The starting design was a 72-residue minibinder that laid two helices across the strands of its target, a DUF3277 family protein, and reached the short helical stretches beside them.

Target sequence: MSLSNFSNDLTVVTINGRQIQDWGETATPYTDAPIDPQSQLRRGQGGNACRMDRQNPGREVNIYLNPGSSDSAYVQGLFNSKANITLTFTQIGTLETALGSEGIIANDGQRGRAGSTITDDQFTMHFNIWEATRG

Starting design: SPKEEARMMIAFFRYLLRQAAMFEARLNRLIRRSGMSKQKAEQLIQDLAAAFASIMKKLREAIAEEQRKLQQ

Folding the sequences together gives this model.
């Protein structure tokens, strides 16, 4: 068992309760990152500052799925119907869990189909609420 | 030796089985605290149980494969 196969086998991602298993050939087929910073300093001219916190910094998730797969079709259907989505994420090897809610699929990404190369189906998702634990 | 490697892999996969159970429980707690309806939360928890069962099955199959190496 290789390290990369090991990492893929130990990742559980669900979208609206459906487990995603048709991960593409892209090296990191799942990524997530905050949309906005959680906290900022507002600095006044007199050198005073106050803390500004976002209630919902949000999360952007990108996934890359095997073209023609049933999971790709499922997610495309959610995009086409403008469905609201809930995402769960667990990576056992890195000891991470997360729940994304109040989500949408923002775009169905770039596709490559012509010629001798077929690229993964990419989807970008945005979540208003993201709750994560590590360790 | 191949048998020592198999024993190490078995121990590692058993550790991962314990971690999977802990993370499923942790994720269920997040879901229940999330503010979604009890109906939606319980349906999602049920769907997740199937997903985690699939991962745990793969880990048990990997253990069984390594255990067969110890019998040779």

On the first helix, L16, A20, F23, L27 and I31 covered a surface running from target F6 past I92 to L99. On the second, L44, L48 and F52 rested on target threonines, while I55 and L59 met target L10. All structures and binding effects here came from computational prediction, not from experiments.

Round one made I55T/L59Q, replacing both residues on target L10, of which I55 also touched target V12. Predicted affinity fell. The variant could not be placed reliably, but polar side chains probably suited this greasy patch poorly.

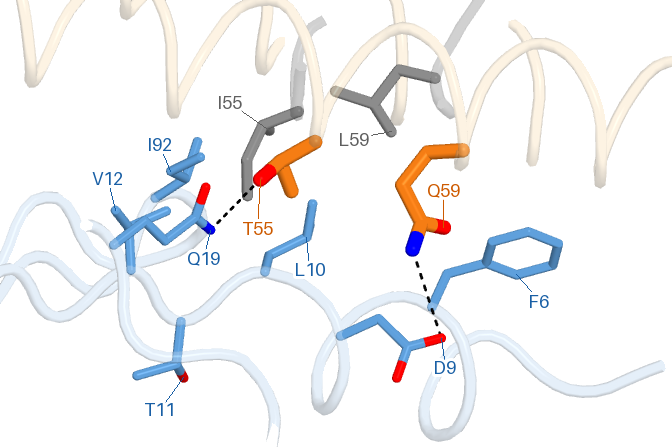
I55T/L59Q near target L10 and V12, with old side chains in gray, new ones in orange and target residues in blue. These views use one predicted model apiece and draw its polar contacts as dashes; the text goes by what most predictions agree on, which may be fewer bonds.

Again from the start, A51N/I55Y changed the alanine against target Q19 and that same isoleucine. The pair was predicted to weaken binding. Its pose was uncertain, so crowding by the tyrosine was only a guess.

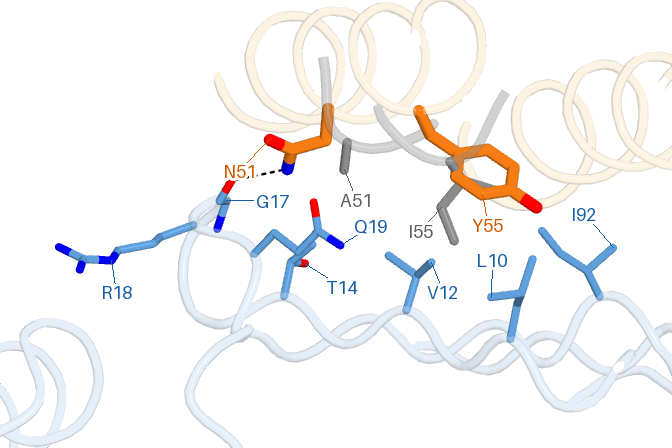
A51N/I55Y beside target L10, V12 and Q19.

M36R/A51Y combined a loop methionine that grazed target L99 with the alanine on target Q19. This was expected to be a far weaker binder. No dependable structure emerged to show which larger side chain was responsible.

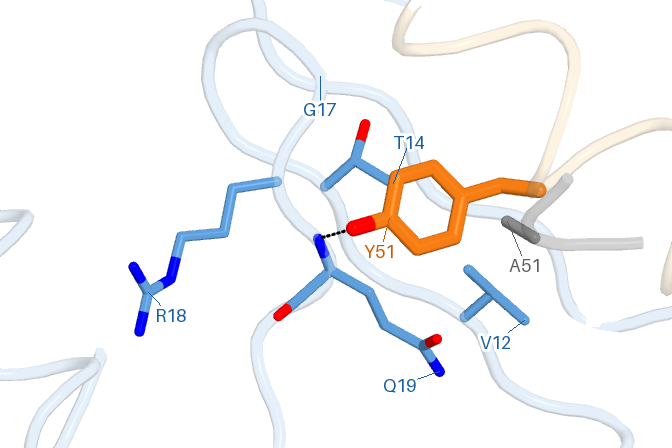
A51Y near target G17, R18 and Q19.

Round four brought Q19N/L30M to the first helix. The binder's own Q19 had only brushed target I92 and L95, and L30 sat loosely near target L99. The mutations were predicted to stabilize the complex, and this variant became the current lead. N19 packed against both its neighbors and hydrogen-bonded to the backbone of target I92, while M30 settled onto target A98, L99 and E131. A shorter amide and a flexible methionine plausibly fitted better, though neither was tested alone. Elsewhere, binder K58 gained a salt bridge to target D9.

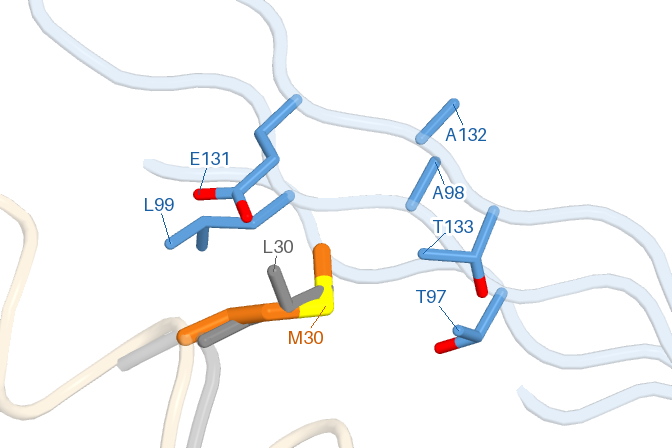
L30M among target A98, L99 and E131.

On that background, M30R/S34T replaced the new methionine and a serine at the edge of target L99. The result was inferior by the score. R30 kept target L99 and E131 but lost A98, and T34 stayed peripheral. Arginine formed no salt bridge with the glutamate, perhaps leaving its charge uncompensated.

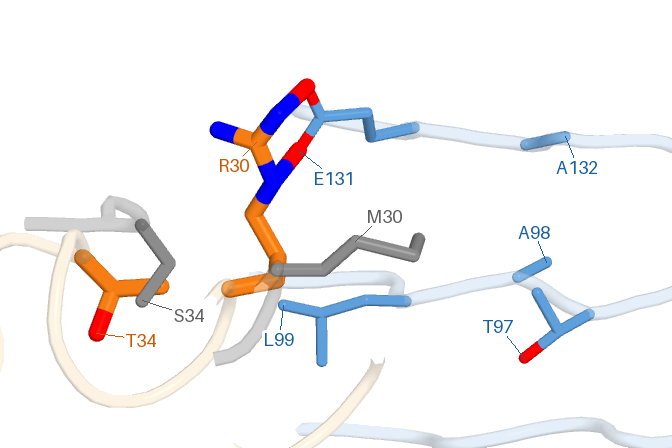
M30R/S34T near target A98, L99 and E131.

L59F/A62L enlarged two residues that both touched target F6 in the current lead. Predicted affinity hardly moved, and the pair was not kept. F59 lay against target L10 while L62 found no lasting partner, so the added bulk apparently just rearranged the packing.

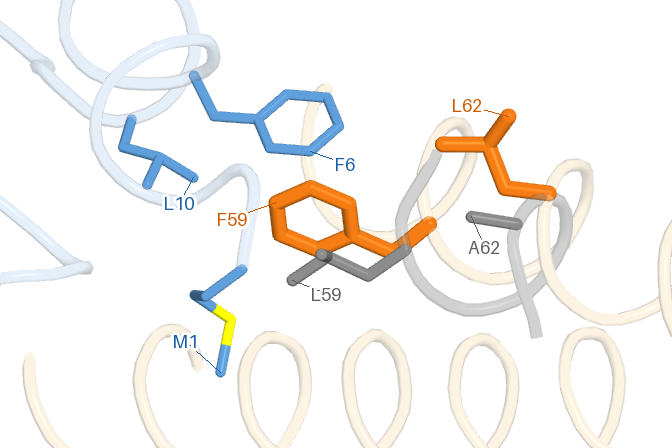
L59F/A62L beside target F6 and L10.

In round seven, M36R/K58Y altered the loop methionine, now skimming target T86, and the lysine paired with target D9. Together they were predicted to destabilize the complex. R36 hydrogen-bonded to target T86 and S101, and Y58 leaned on target L3, which binder F12 released. These gains may not have repaid the lost salt bridge.

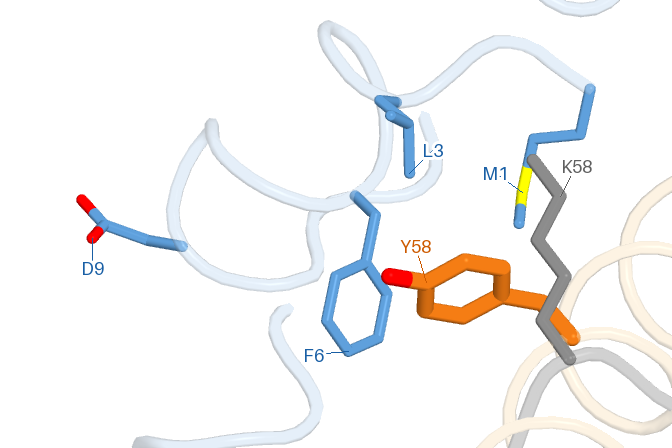
K58Y near target L3 and D9.

F13L/L48F removed a ring from target F6 and introduced one where leucine met target T88. The variant was expected to be a weaker binder. L13 scarcely reached target M1, and F48 shifted to target V12 and T14. Losing the contact between aromatic rings was one plausible cost.

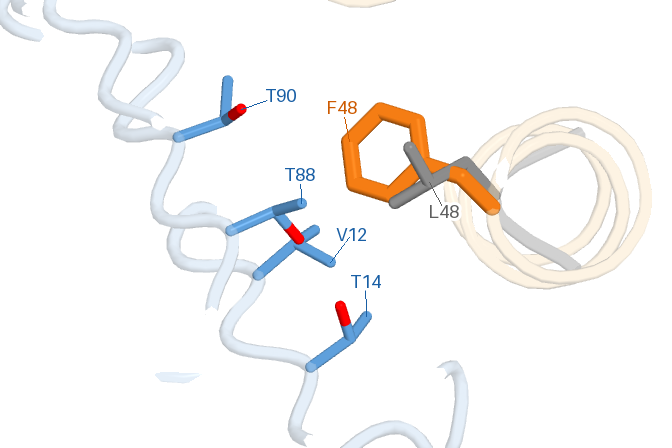
L48F among target V12, T14 and T88.

L27S, on its own, changed another leucine on target T88. Predicted binding stayed about level, and the current lead retained leucine. The serine hydrogen-bonded to target T90 and T97. Threonine offers both a methyl and a hydroxyl, so polar bonds could presumably stand in for packing here.

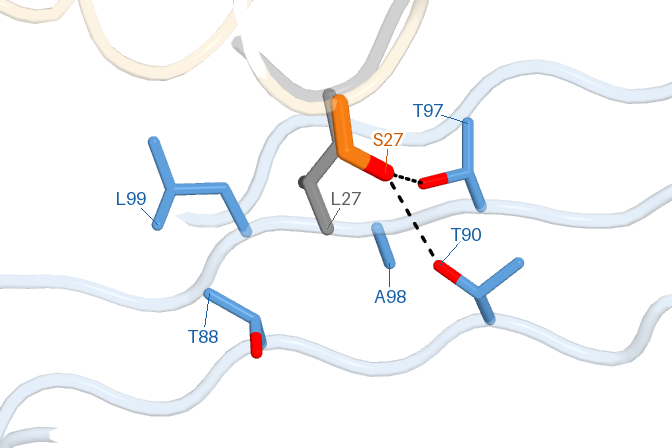
L27S facing target T88, T90 and T97.

Round ten tried M30E at the methionine covering target A98, L99 and E131. The mutation was predicted to weaken binding. It put a negative charge close to target E131, most likely exchanging useful packing for repulsion.

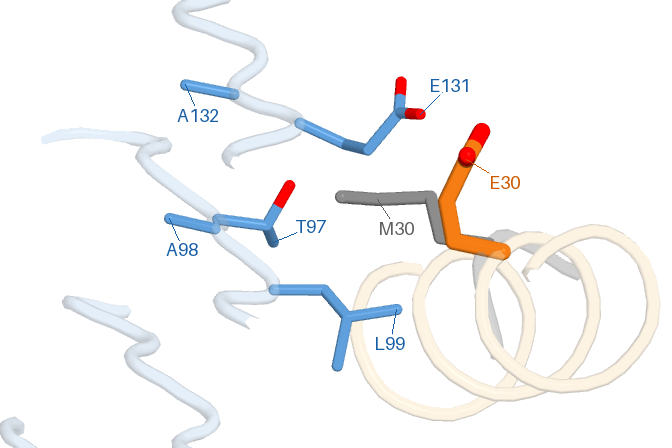
M30E beside target L99 and E131.

I31Y/L48K replaced the isoleucine on target L99 and the leucine on target T88. Predicted affinity fell sharply. The model gave no trustworthy arrangement, although burying a lysine or forcing in a tyrosine could each have been costly.

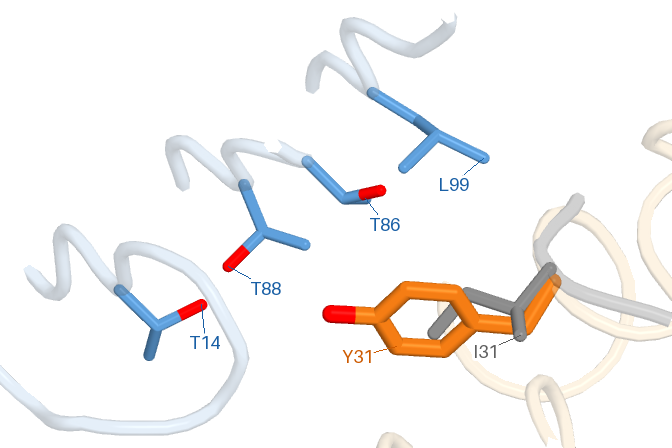
I31Y near target T86, T88 and L99.

Next came L44R/E65D, at a leucine on target T88 and a glutamate with no regular partner. This variant was far inferior by the score. R44 hydrogen-bonded to target N16 and T86, while D65 remained unengaged. The likelier cause was position 44, where a charge displaced nonpolar contact with the threonine.

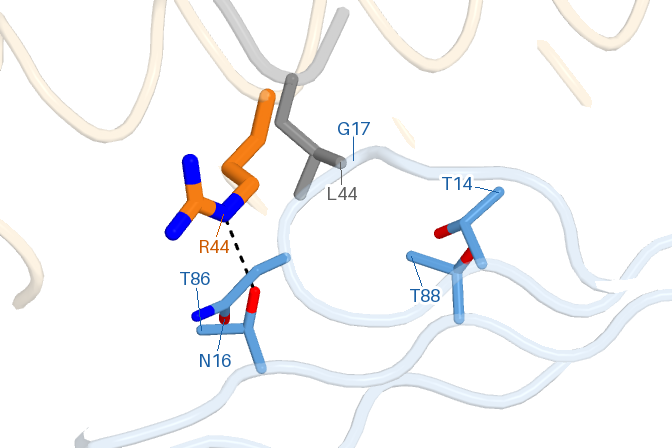
L44R among target N16, T86 and T88.

F23Y/A62L modified the ring lying over target T90, L95 and T97, along with the alanine on target F6. The score was essentially unchanged, and neither mutation was carried forward. Both positions kept their partners, and Y23 added a hydrogen bond to the backbone of target L95, which perhaps only repaid the cost of taking its hydroxyl out of water.

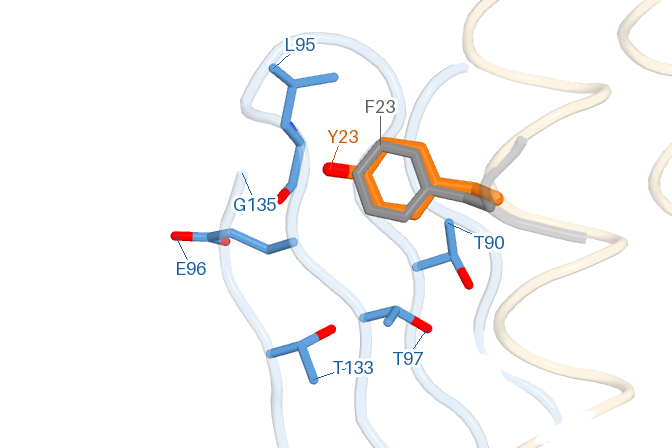
F23Y over target T90, L95 and T97.

In round fourteen, F12Y/A51I changed the residues touching target L3 and Q19, respectively. Predicted affinity rose, and both mutations joined the current lead. Y12 made only glancing contact with target L10, I51 stayed against target Q19, and binder L48 left target T88. Isoleucine may have offered more nonpolar surface than alanine, but the contacts did not settle the credit.

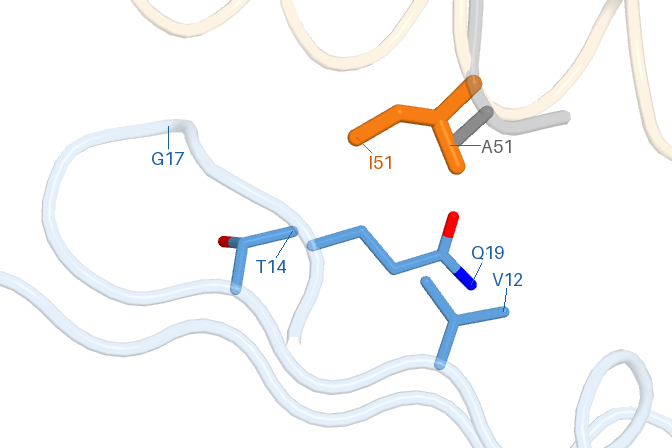
A51I beside target V12, T14 and Q19.

S34N/I51K then exchanged that isoleucine on target Q19 and the serine bordering target L99. A weaker binder was expected from this pair. N34 packed against target L99 and hydrogen-bonded to target S101, and K51 hydrogen-bonded to target Q19. However, binder L16 and R26 lost their hold on target I92 and T97, suggesting that the new bonds came at the expense of fit elsewhere.

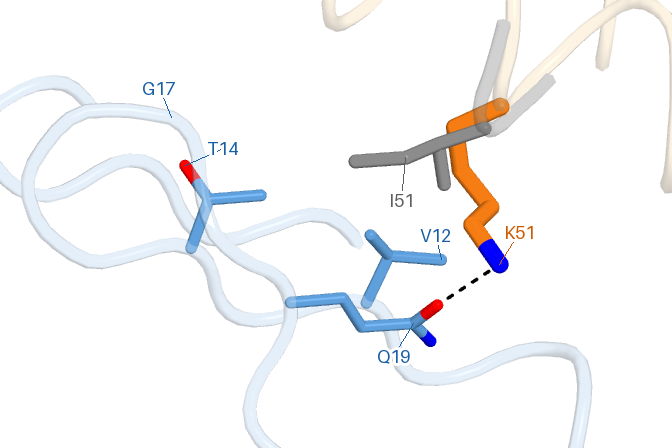
I51K near target G17 and Q19.

L27M/L44F replaced two leucines that shared target T88. The combination was predicted to destabilize the complex. Both new residues kept that contact, and F44 also spread onto target N16, G17 and T86. The contacts offered no clear explanation, though the ring may have been too bulky.

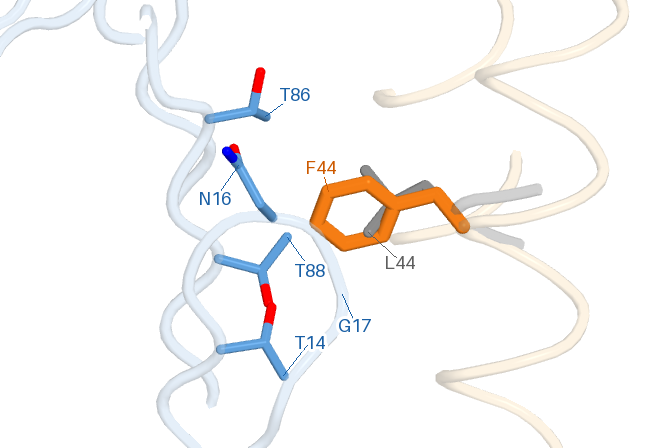
L44F among target N16, G17, T86 and T88.

M22Q/L27M repeated the mutation over target T88, this time alongside a change to a methionine just reaching target L95. Predicted affinity held steady, and the current lead stood. Q22 made no consistent contact, while M27 touched target T88 and T97. Methionine thus seemed tolerable at position 27, pointing to L44F as the previous round's liability.

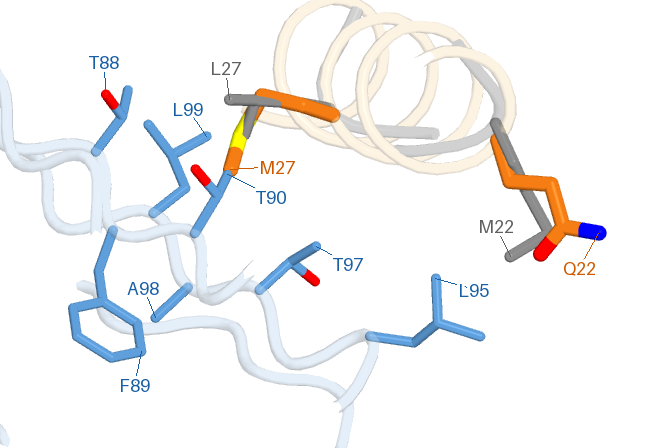
M22Q/L27M near target T88, L95 and T97.

K57E reversed the charge of a lysine that had no persistent contact with the target. It made little difference to the score and was set aside. The glutamate found no partner either, as would be expected of a position facing solvent.

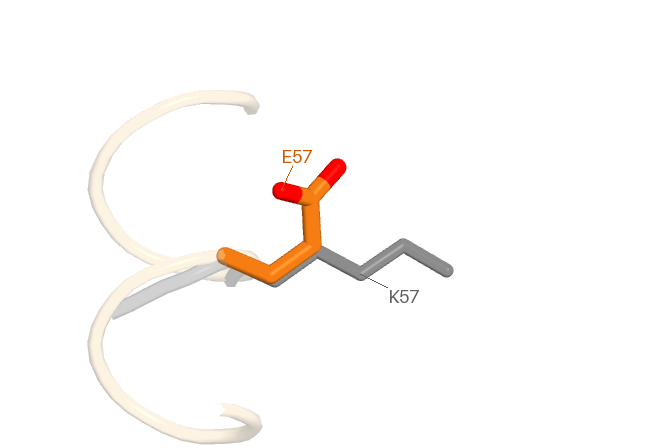
K57E, with no target residue near enough to show.

F23A cut the ring then resting on target T90, I92 and L95 down to a methyl group. This was predicted to strengthen binding greatly, and the variant became the current lead. A23 itself hardly met the target, but binder Y15 gained a hydrogen bond to the backbone of target G93, and binder A20 and M22 packed against target I92 and L95. Binder R26 and M30 gave up some contacts. The ring had probably propped the helix away from the surface, which would also explain why tyrosine had brought no benefit.

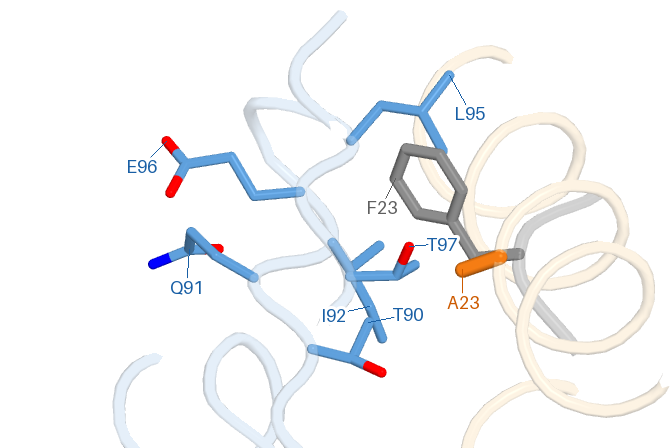
F23A facing target T90, I92, L95 and T97.

That variant, F12Y/Q19N/F23A/L30M/A51I, was the best overall, with a confidently modelled interface and a predicted affinity far above that of the start.

Final design: SPKEEARMMIAYFRYLLRNAAMAEARLNRMIRRSGMSKQKAEQLIQDLAAIFASIMKKLREAIAEEQRKLQQ

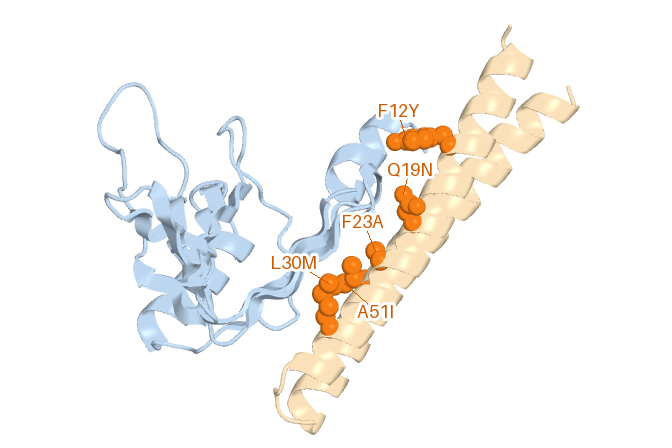
The final complex, with the target in pale blue, the binder in pale orange and side chains differing from the start as orange spheres.

So what did this target want from a binder? On the first helix, the predictions most clearly favored a small side chain at position 23, amid nonpolar packing from F13, L16, A20, M22 and I31. They also favored a short amide at 19, reaching the backbone of target I92, together with a flexible, uncharged methionine at 30. Position 27 accepted either packing or hydrogen bonding.

On the second helix, they favored aliphatic residues at 44, 48, 51 and 55, a hydrophobic one at 59, and lysine at 58 opposite target D9, although that evidence came from paired mutations. They argued against a ring at 23, charge at 30, and either charge or aromatic bulk at 44, 48 and 51. Added hydrogen bonds often brought no predicted gain, and the preferred side chains seemed to be those that let their neighbors sit close to the target.